# Fitting a nanobody to a Chloroflexota thioesterase

How does a binder cover exposed hydrocarbon without stranding the polar groups beside it? This site on a thioesterase from Chloroflexota mixes leucines and methionines with polar side chains and backbone groups, which need new partners when water is pushed aside. All structures and binding outcomes here are computed, not measured.

Target sequence: MASAIPTGLTHEMMATVTEDMSPPHLKGAAVLSTPAMISLMEQCALQAMLPYLDPGETTVGTEVCVTHDAALRVGQQVTIRARFQGVEGRRYVWEVEALGPDGRRIGGGTHKRAVVSLARLGGQGG

Starting nanobody: QVQLQESGGGLVQAGGSLRLSCAASGSIGGILQLGWYRQAPGKQRELVAVIASGYIQYADSVKGRFTISRDNAKNTVYLQMDSLRPEDTAVYYCNAIVRLGGQLAYWGQGTQVTVSS

Backbone model:
């Protein structure tokens, strides 16, 4: 880590729900799937961490504990919010939320990430 | 494994333009987001622009001057930088977020952009 992440740091992403974010096994559903919502939450937390990493570092997700509380349709806007809670051992703990265009809670909970070296993940010489 | 190769950096006078390119290779099927961060001497690395399915995001300091785009066939992201200012001087890093083992970020080695007044 190049620097410490301030407790309470908040980062947001705003996205439009696309068809490739819908359940692939339910054609015509046209709603944000739980895995896609989680993927956006992970992206938001990772984006928030990137300025604090050393050049040879990345993060990996280690835990997701969230609920998916409401539907959003393809074409609607979703706001993803991540707020830094602190460090538990080697895990960086984030509160994550997905909000609809009217501020309605779509889902949320906690997400934890660990900092890792890219060299160790890529193996020798990679 | 994802490799990112930047190009297009250099020395330019204030008010000028540069176009950065970043080609992604390797295990690229899981790329969720591509983009650019920058780091000026003595400063923290900061987001410049990112592009993904459903969104494009810019730092406030570059809105209206910089444009991010991608060529999906080439797995290449571009940063068109117009109306360059001395404060844009930094090493620019290509970044990819990939769906691999709980989402990872990969970095290029960086390309220097120097804007002289």
């Amino acid at each position: 880590m190049a620097s410490a992440i301030p407790t309470g740091l908040t980062h947001e992403m705003m996205a439009t729900v696309t068809e490739d974010m819908s359940p692939p096994h339910l054609k015509g559903a046209a709603v944000l799937s739980t895995p896609a919502m989680i993927s956006l939450m992970e992206q938001c937390a990772l984006q928030a961490m990137l300025p604090y990493l050393d050049p040879g570092e990345t993060t990996v997700g280690t835990e997701v504990c969230v609920t998916h509380d409401a539907a959003l349709r393809v074409g609607q806007q979703v706001t993803i919010r991540a707020r830094f809670q602190g460090v538990e051992g080697r895990r960086y703990v984030w509160e994550v939320e997905a909000l609809g265009p009217d501020g309605r809670r779509i889902g949320g909970g906690t997400h934890k990430r660990a900092v890792v070296s890219l060299a160790r993940l890529g193996g020798q010489g990679g | 494994q994802v490799q990112l190769q930047e190009s297009g950096g250099g020395l330019v006078q204030a008010g000028g333009s540069l176009r950065l390119s970043c080609a992604a290779s390797g295990s690229i099927g899981g790329i969720l987001q591509l983009g650019w961060y920058r780091q000026a001497p003595g400063k923290q690395r900061e987001l410049v622009a990112v592009i993904a399915s459903g969104y494009i995001q810019y730092a406030d300091s570059v809105k209206g001057r910089f444009t991010i785009s991608r060529d999906n066939a080439k797995n290449t992201v571009y940063l068109q930088m117009d109306s360059l200012r001395p404060e844009d001087t930094a090493v620019y890093y290509c970044n990819a977020i990939v769906r691999l083992g709980g989402q990872l970020a990969y970095w290029g080695q960086g390309t220097q952009v120097t804007v002289s007044s």

Numbering runs sequentially along each chain rather than by an antibody scheme. The nanobody meets the target with its framework and its three variable loops, CDR1 to CDR3. Each trial is compared with the parent, the best design so far, and its replacements are carried forward only if it ranks better.

## 1. What does A105G do in CDR3?

It ranks worse. The binder's Ala105 rests against target Leu46 and makes a backbone hydrogen bond to target Thr58. Glycine keeps the bond but loses the packing, which suggests that even one methyl group is useful here.

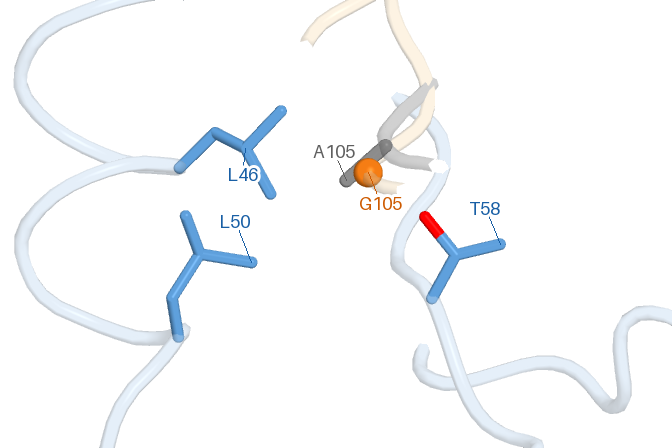
A105G near target Leu46, Leu50 and Thr58, with the old side chain gray, the new one orange and target residues blue. Throughout, dashed lines are the polar contacts of just the one model drawn; the text counts only contacts that most of the models share.

## 2. How does A105Y fare?

This replacement also ranks worse. Tyrosine spreads across the target's Leu46, Leu50, Leu53, Glu57 and Thr58, hydrogen bonding to the backbone of the last two. These added contacts do not explain the decline, though fitting a ring into alanine's space may carry a cost.

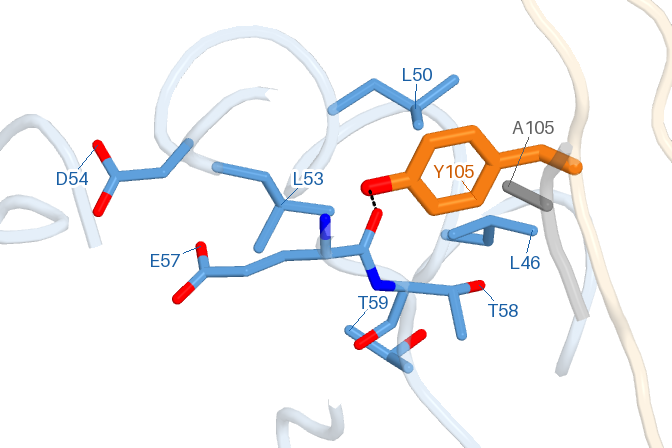
A105Y among target Leu46, Leu50, Leu53, Glu57 and Thr58.

## 3. What follows from Q33Y/Y106L?

The pair ranks worse. In CDR1, Tyr33 trades glutamine's hydrogen bond to target Gln47 for packing, and neighboring Leu32 stops packing against target Gln43. In CDR3, Leu106 only grazes target Leu118, where tyrosine sat snugly. Either replacement could be responsible.

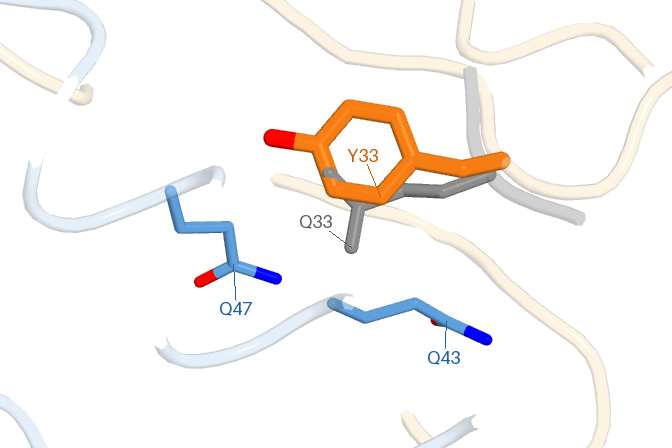
Q33Y beside target Gln43 and Gln47.

## 4. Where does Q57T/L104H rank?

Worse than the parent. CDR2 position 57 makes little contact before or after. In CDR3, Leu104 lies against the target's Thr58, Val60 and Leu121, while histidine retains only Thr58. Binder Gln103 also loses its hydrogen bonds to target Ser39. A polar ring probably suits this greasy patch poorly, although its effect is not isolated.

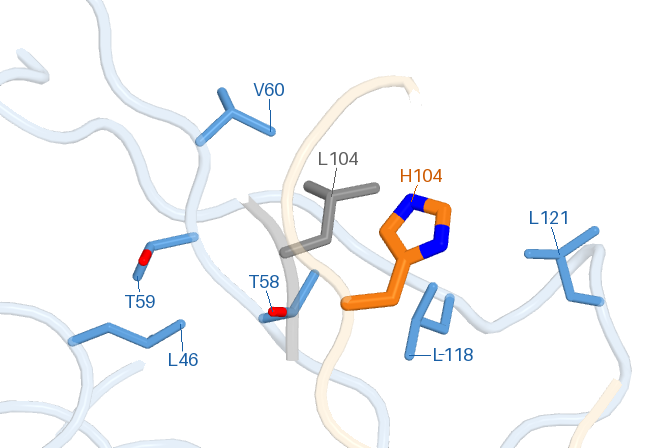
L104H near target Thr58, Val60, Leu118 and Leu121.

## 5. What happens with Q57N/A105G?

The design ranks worse. Binder Asn57 stays at the fringe, and Gly105 again gives up contact with target Leu46. Since A105G is unfavorable alone, the missing methyl may be explanation enough.

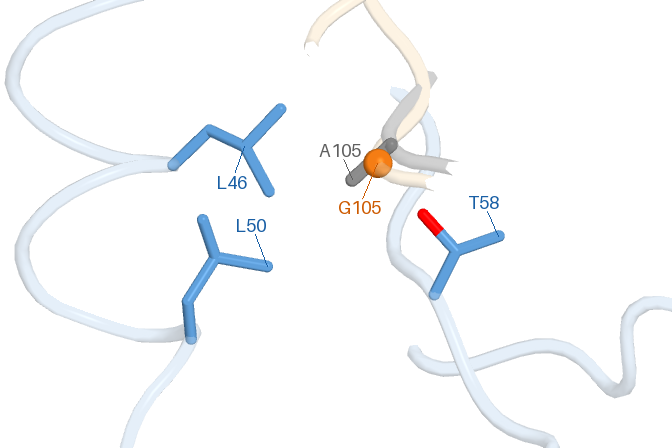
A105G with target Leu46, Leu50 and Thr58.

## 6. How does L32A/R99I compare?

It ranks far worse. In the parent, CDR1's Leu32 leans on target Gln43, and CDR3's Arg99 brushes target Ser39. The variant cannot be placed reliably on the target, so there are no new contacts to show whether lost bulk or lost charge matters more.

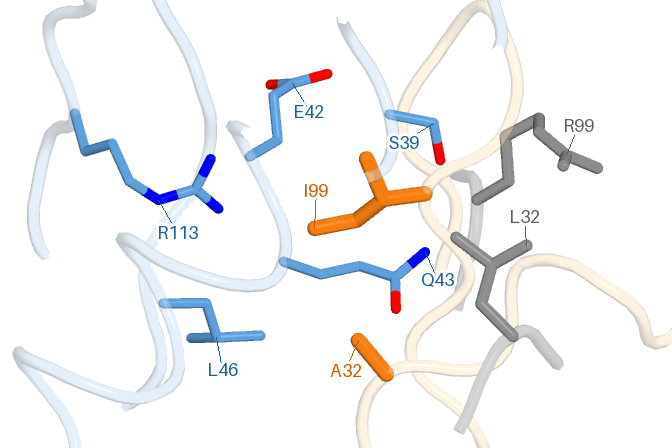
L32A/R99I near target Ser39, Glu42 and Gln43.

## 7. What does L32Y do alone?

The result is far worse. The parent's packing against target Gln43 gives way to a complex with no dependable arrangement. A rigid aromatic ring may fit this part of CDR1 less well than branched leucine.

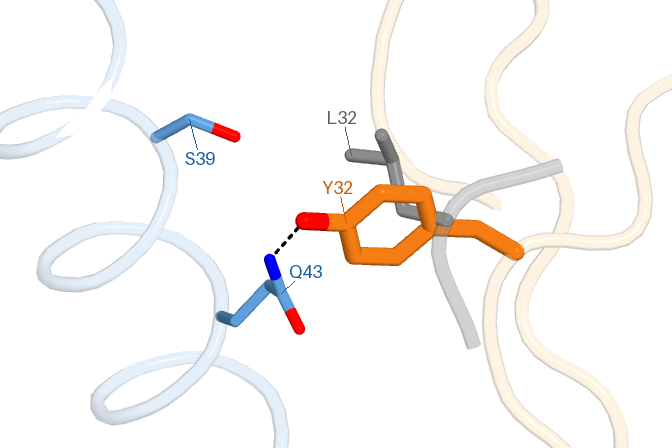
L32Y beside target Ser39 and Gln43.

## 8. What comes of S53T/G102A?

This design ranks far worse. In the parent, CDR2's Ser53 hydrogen bonds to target Thr18 and Asp20, while the backbone of CDR3's Gly102 bonds to target Gly61 and Arg113. Each replacement adds only a methyl group, yet no trustworthy pose emerges, and neither can be singled out.

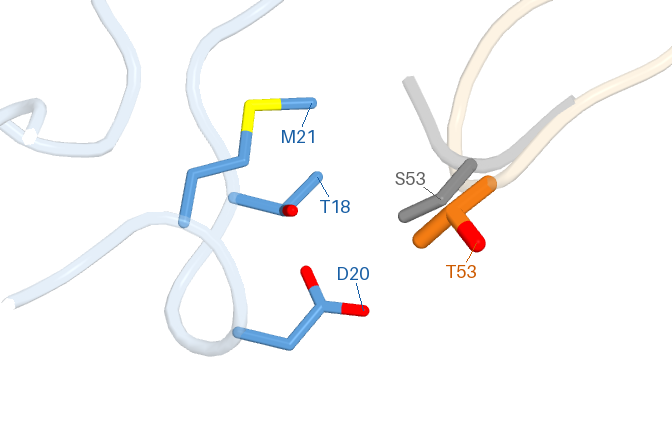
S53T near target Thr18, Asp20 and Met21, with the variant laid onto the parent's pose.

## 9. How does G102S fare?

It ranks better and becomes the parent. Like glycine, Ser102 hydrogen bonds to the backbone of target Gly61. It loses the bond to target Arg113 but adds packing against target Val60, so a small polar side chain appears to suit this strand.

Elsewhere, binder Gln33 gains a hydrogen bond to target Gln43, while binder Leu32 eases away from that residue and binder Ser53 loses its bond to target Asp20.

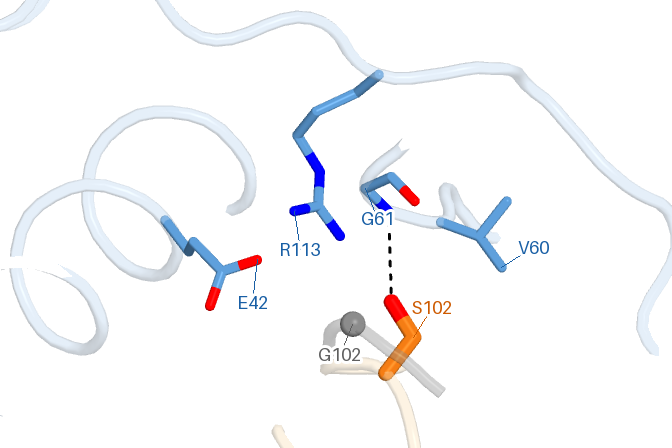
G102S beside target Val60, Gly61 and Arg113.

## 10. What is the effect of G54V/A105P?

The pair ranks far worse. In CDR2, Val54 keeps the backbone bond to target Thr16 and adds contact with target Met21. Binder Pro105 meets target Leu50 and Thr58, but alanine's backbone bond to Thr58 disappears. So do the bonds from binder Ser102 and Gln103 to target Gly61 and Arg113, respectively. Proline restricts the backbone and has no amide hydrogen, so it may disturb CDR3, though valine could contribute.

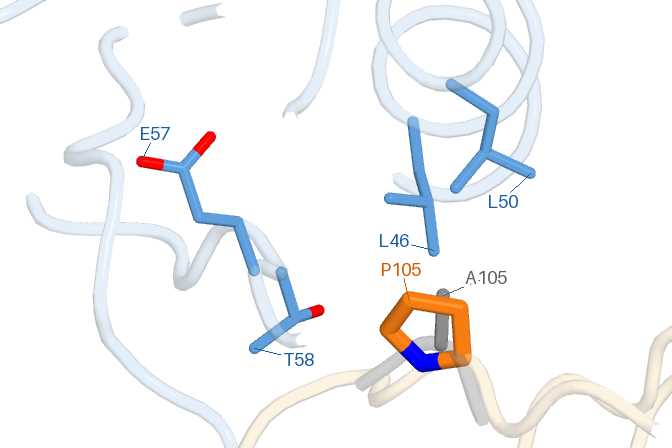
A105P near target Leu46, Leu50 and Thr58.

## 11. Where does L32F/R99S rank?

Far worse than the parent. In that parent, Leu32 makes only glancing contact, while Arg99 hydrogen bonds to target Ser39 and forms a salt bridge with target Glu42. The variant has no reliable pose. Serine cannot supply the charge, but trial 7 suggests that a ring at position 32 could be enough to cause the drop.

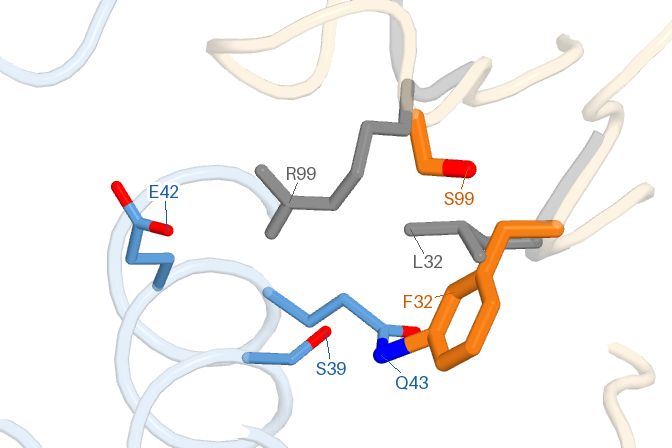
L32F/R99S with target Ser39, Glu42 and Gln43.

## 12. What happens with Q33S/Q57N?

The design ranks better, and both replacements join G102S in the parent. The shorter side chains give up hydrogen bonds: from position 33 to target Gln43 and Gln47, and from position 57 to the backbone of target Glu12. However, binder Leu32 again nestles against target Gln43, and binder Ser53 regains target Asp20. Trimming may let the loops settle more comfortably, but neither replacement can be credited alone.

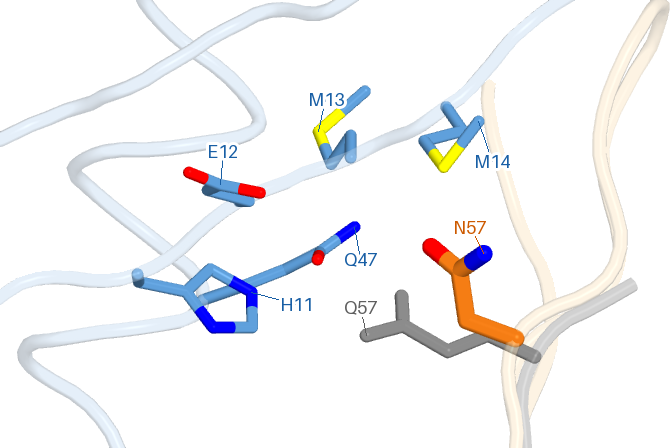
Q57N near target Glu12, Met13 and Met14.

## 13. What does G54A do in CDR2?

It ranks about the same, so Gly54 stays. Alanine preserves the backbone bond to target Thr16, while neighboring Ser53 loses its bonds to target Thr18 and Asp20. Those serine bonds may therefore contribute little.

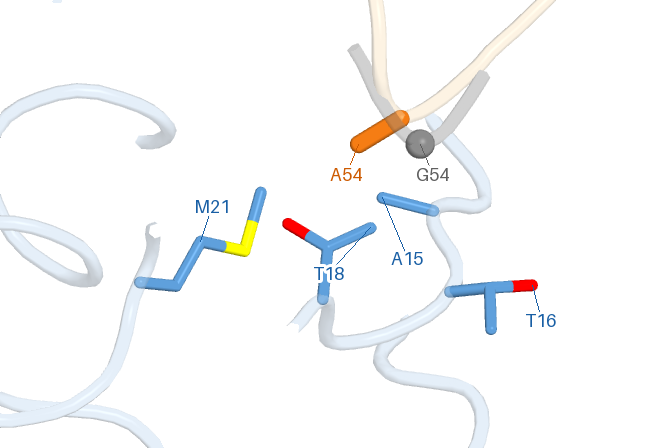
G54A beside target Thr16, Thr18 and Met21.

## 14. How does L32W compare?

Tryptophan ranks far worse. Leucine fits against target Gln43, whereas this variant finds no convincing placement. With the tyrosine and phenylalanine results, this suggests that position 32 accommodates aromatic rings poorly.

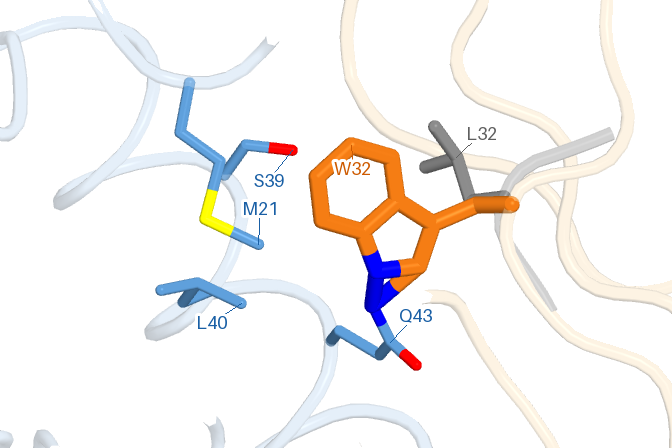
L32W among target Met21, Ser39, Leu40 and Gln43.

## 15. What follows from Y106R?

The ranking is essentially unchanged, and Tyr106 is retained. Arginine only skims target Leu118, against which tyrosine packs, while framework Tyr37 gains a hydrogen bond to the backbone of target Gln47. The packing may be minor, or the changes may offset each other.

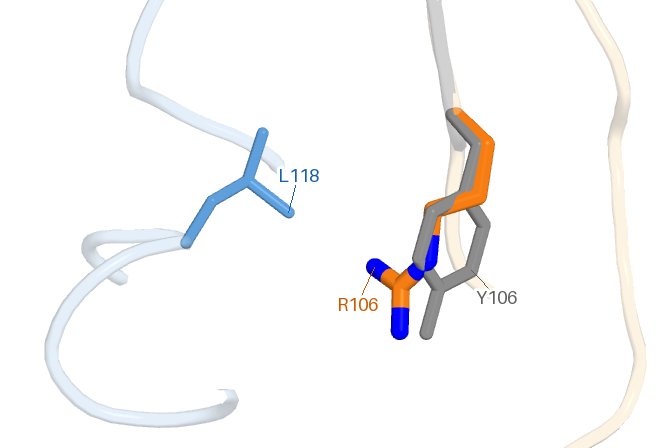
Y106R beside target Leu118.

## 16. What comes of V50N/N57W?

These CDR2 replacements rank far worse. Both positions have only faint contact before and after, ending near target Gln47 and Met14, respectively. Binder Tyr55 loses its hydrogen bond to target Gln43, while binder Gln103 gains one to target Glu42. The contacts do not readily explain so large a fall.

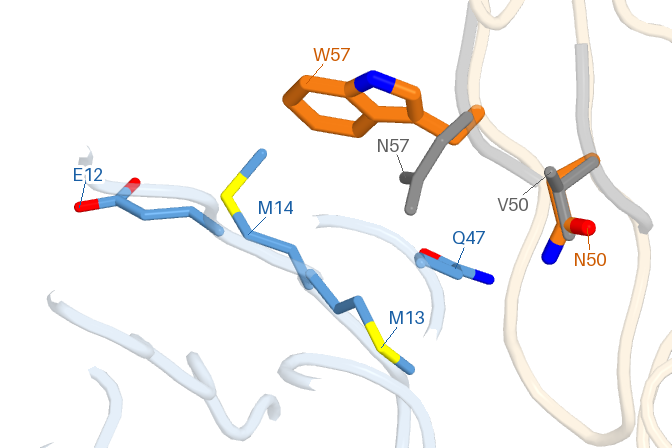
V50N/N57W near target Glu12, Met13, Met14 and Gln47.

## 17. What is the effect of S53A?

It ranks roughly level with the parent, which is kept. Alanine has no hydroxyl to bond with target Thr18 and Asp20, and scarcely reaches target Met21. As in trial 13, those bonds seem dispensable, perhaps because water serves about as well.

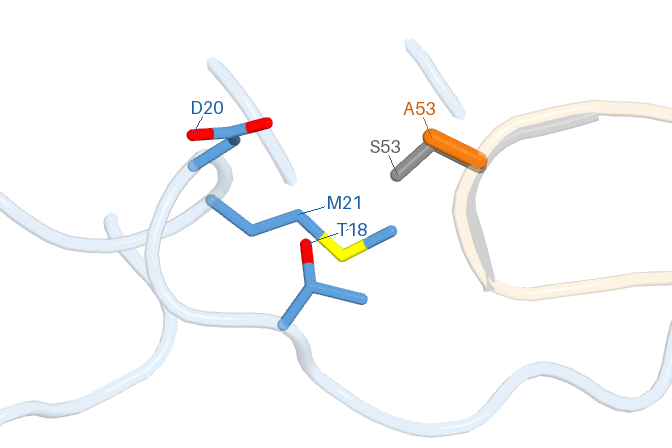
S53A with target Thr18, Asp20 and Met21.

## What this target wants from a binder

The best design carries Q33S/Q57N/G102S. It ranks far better than the start, and its interface is predicted with moderate confidence.

Final nanobody: QVQLQESGGGLVQAGGSLRLSCAASGSIGGILSLGWYRQAPGKQRELVAVIASGYINYADSVKGRFTISRDNAKNTVYLQMDSLRPEDTAVYYCNAIVRLGSQLAYWGQGTQVTVSS

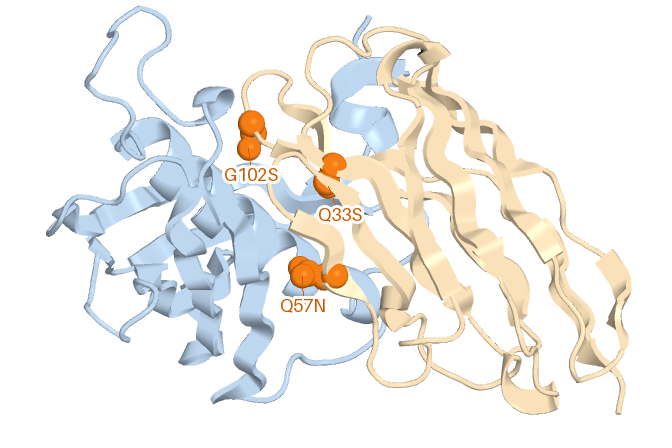
The final complex, with the target pale blue, the binder pale orange and side chains that differ from the start as orange spheres.

CDR3 carries much of the modelled interface. The predictions favor small, polar serine at 102 beside target Val60 and Gly61, and alanine at 105, whose methyl meets target Leu46 and Leu50 while its backbone bonds to Thr58. They also appear to favor hydrophobic Leu104 and long, charged Arg99, although both are replaced only in pairs.

In the other loops, the favored combination is leucine at 32 with short polar residues at 33 and 57. Binder Tyr55 and Gln103 mix packing with hydrogen bonds, and Tyr37, Ile97 and Trp107 cover the target's leucines, but none of these is varied. Positions 53, 54 and 106 each tolerate a replacement without gaining from it.

The predictions disfavor aromatic rings at 32 and glycine or tyrosine at 105. Paired replacements also cast doubt on proline at 105, histidine at 104 and V50N/N57W. Overall, they favor side chains sized to their surroundings over those that simply make more contacts.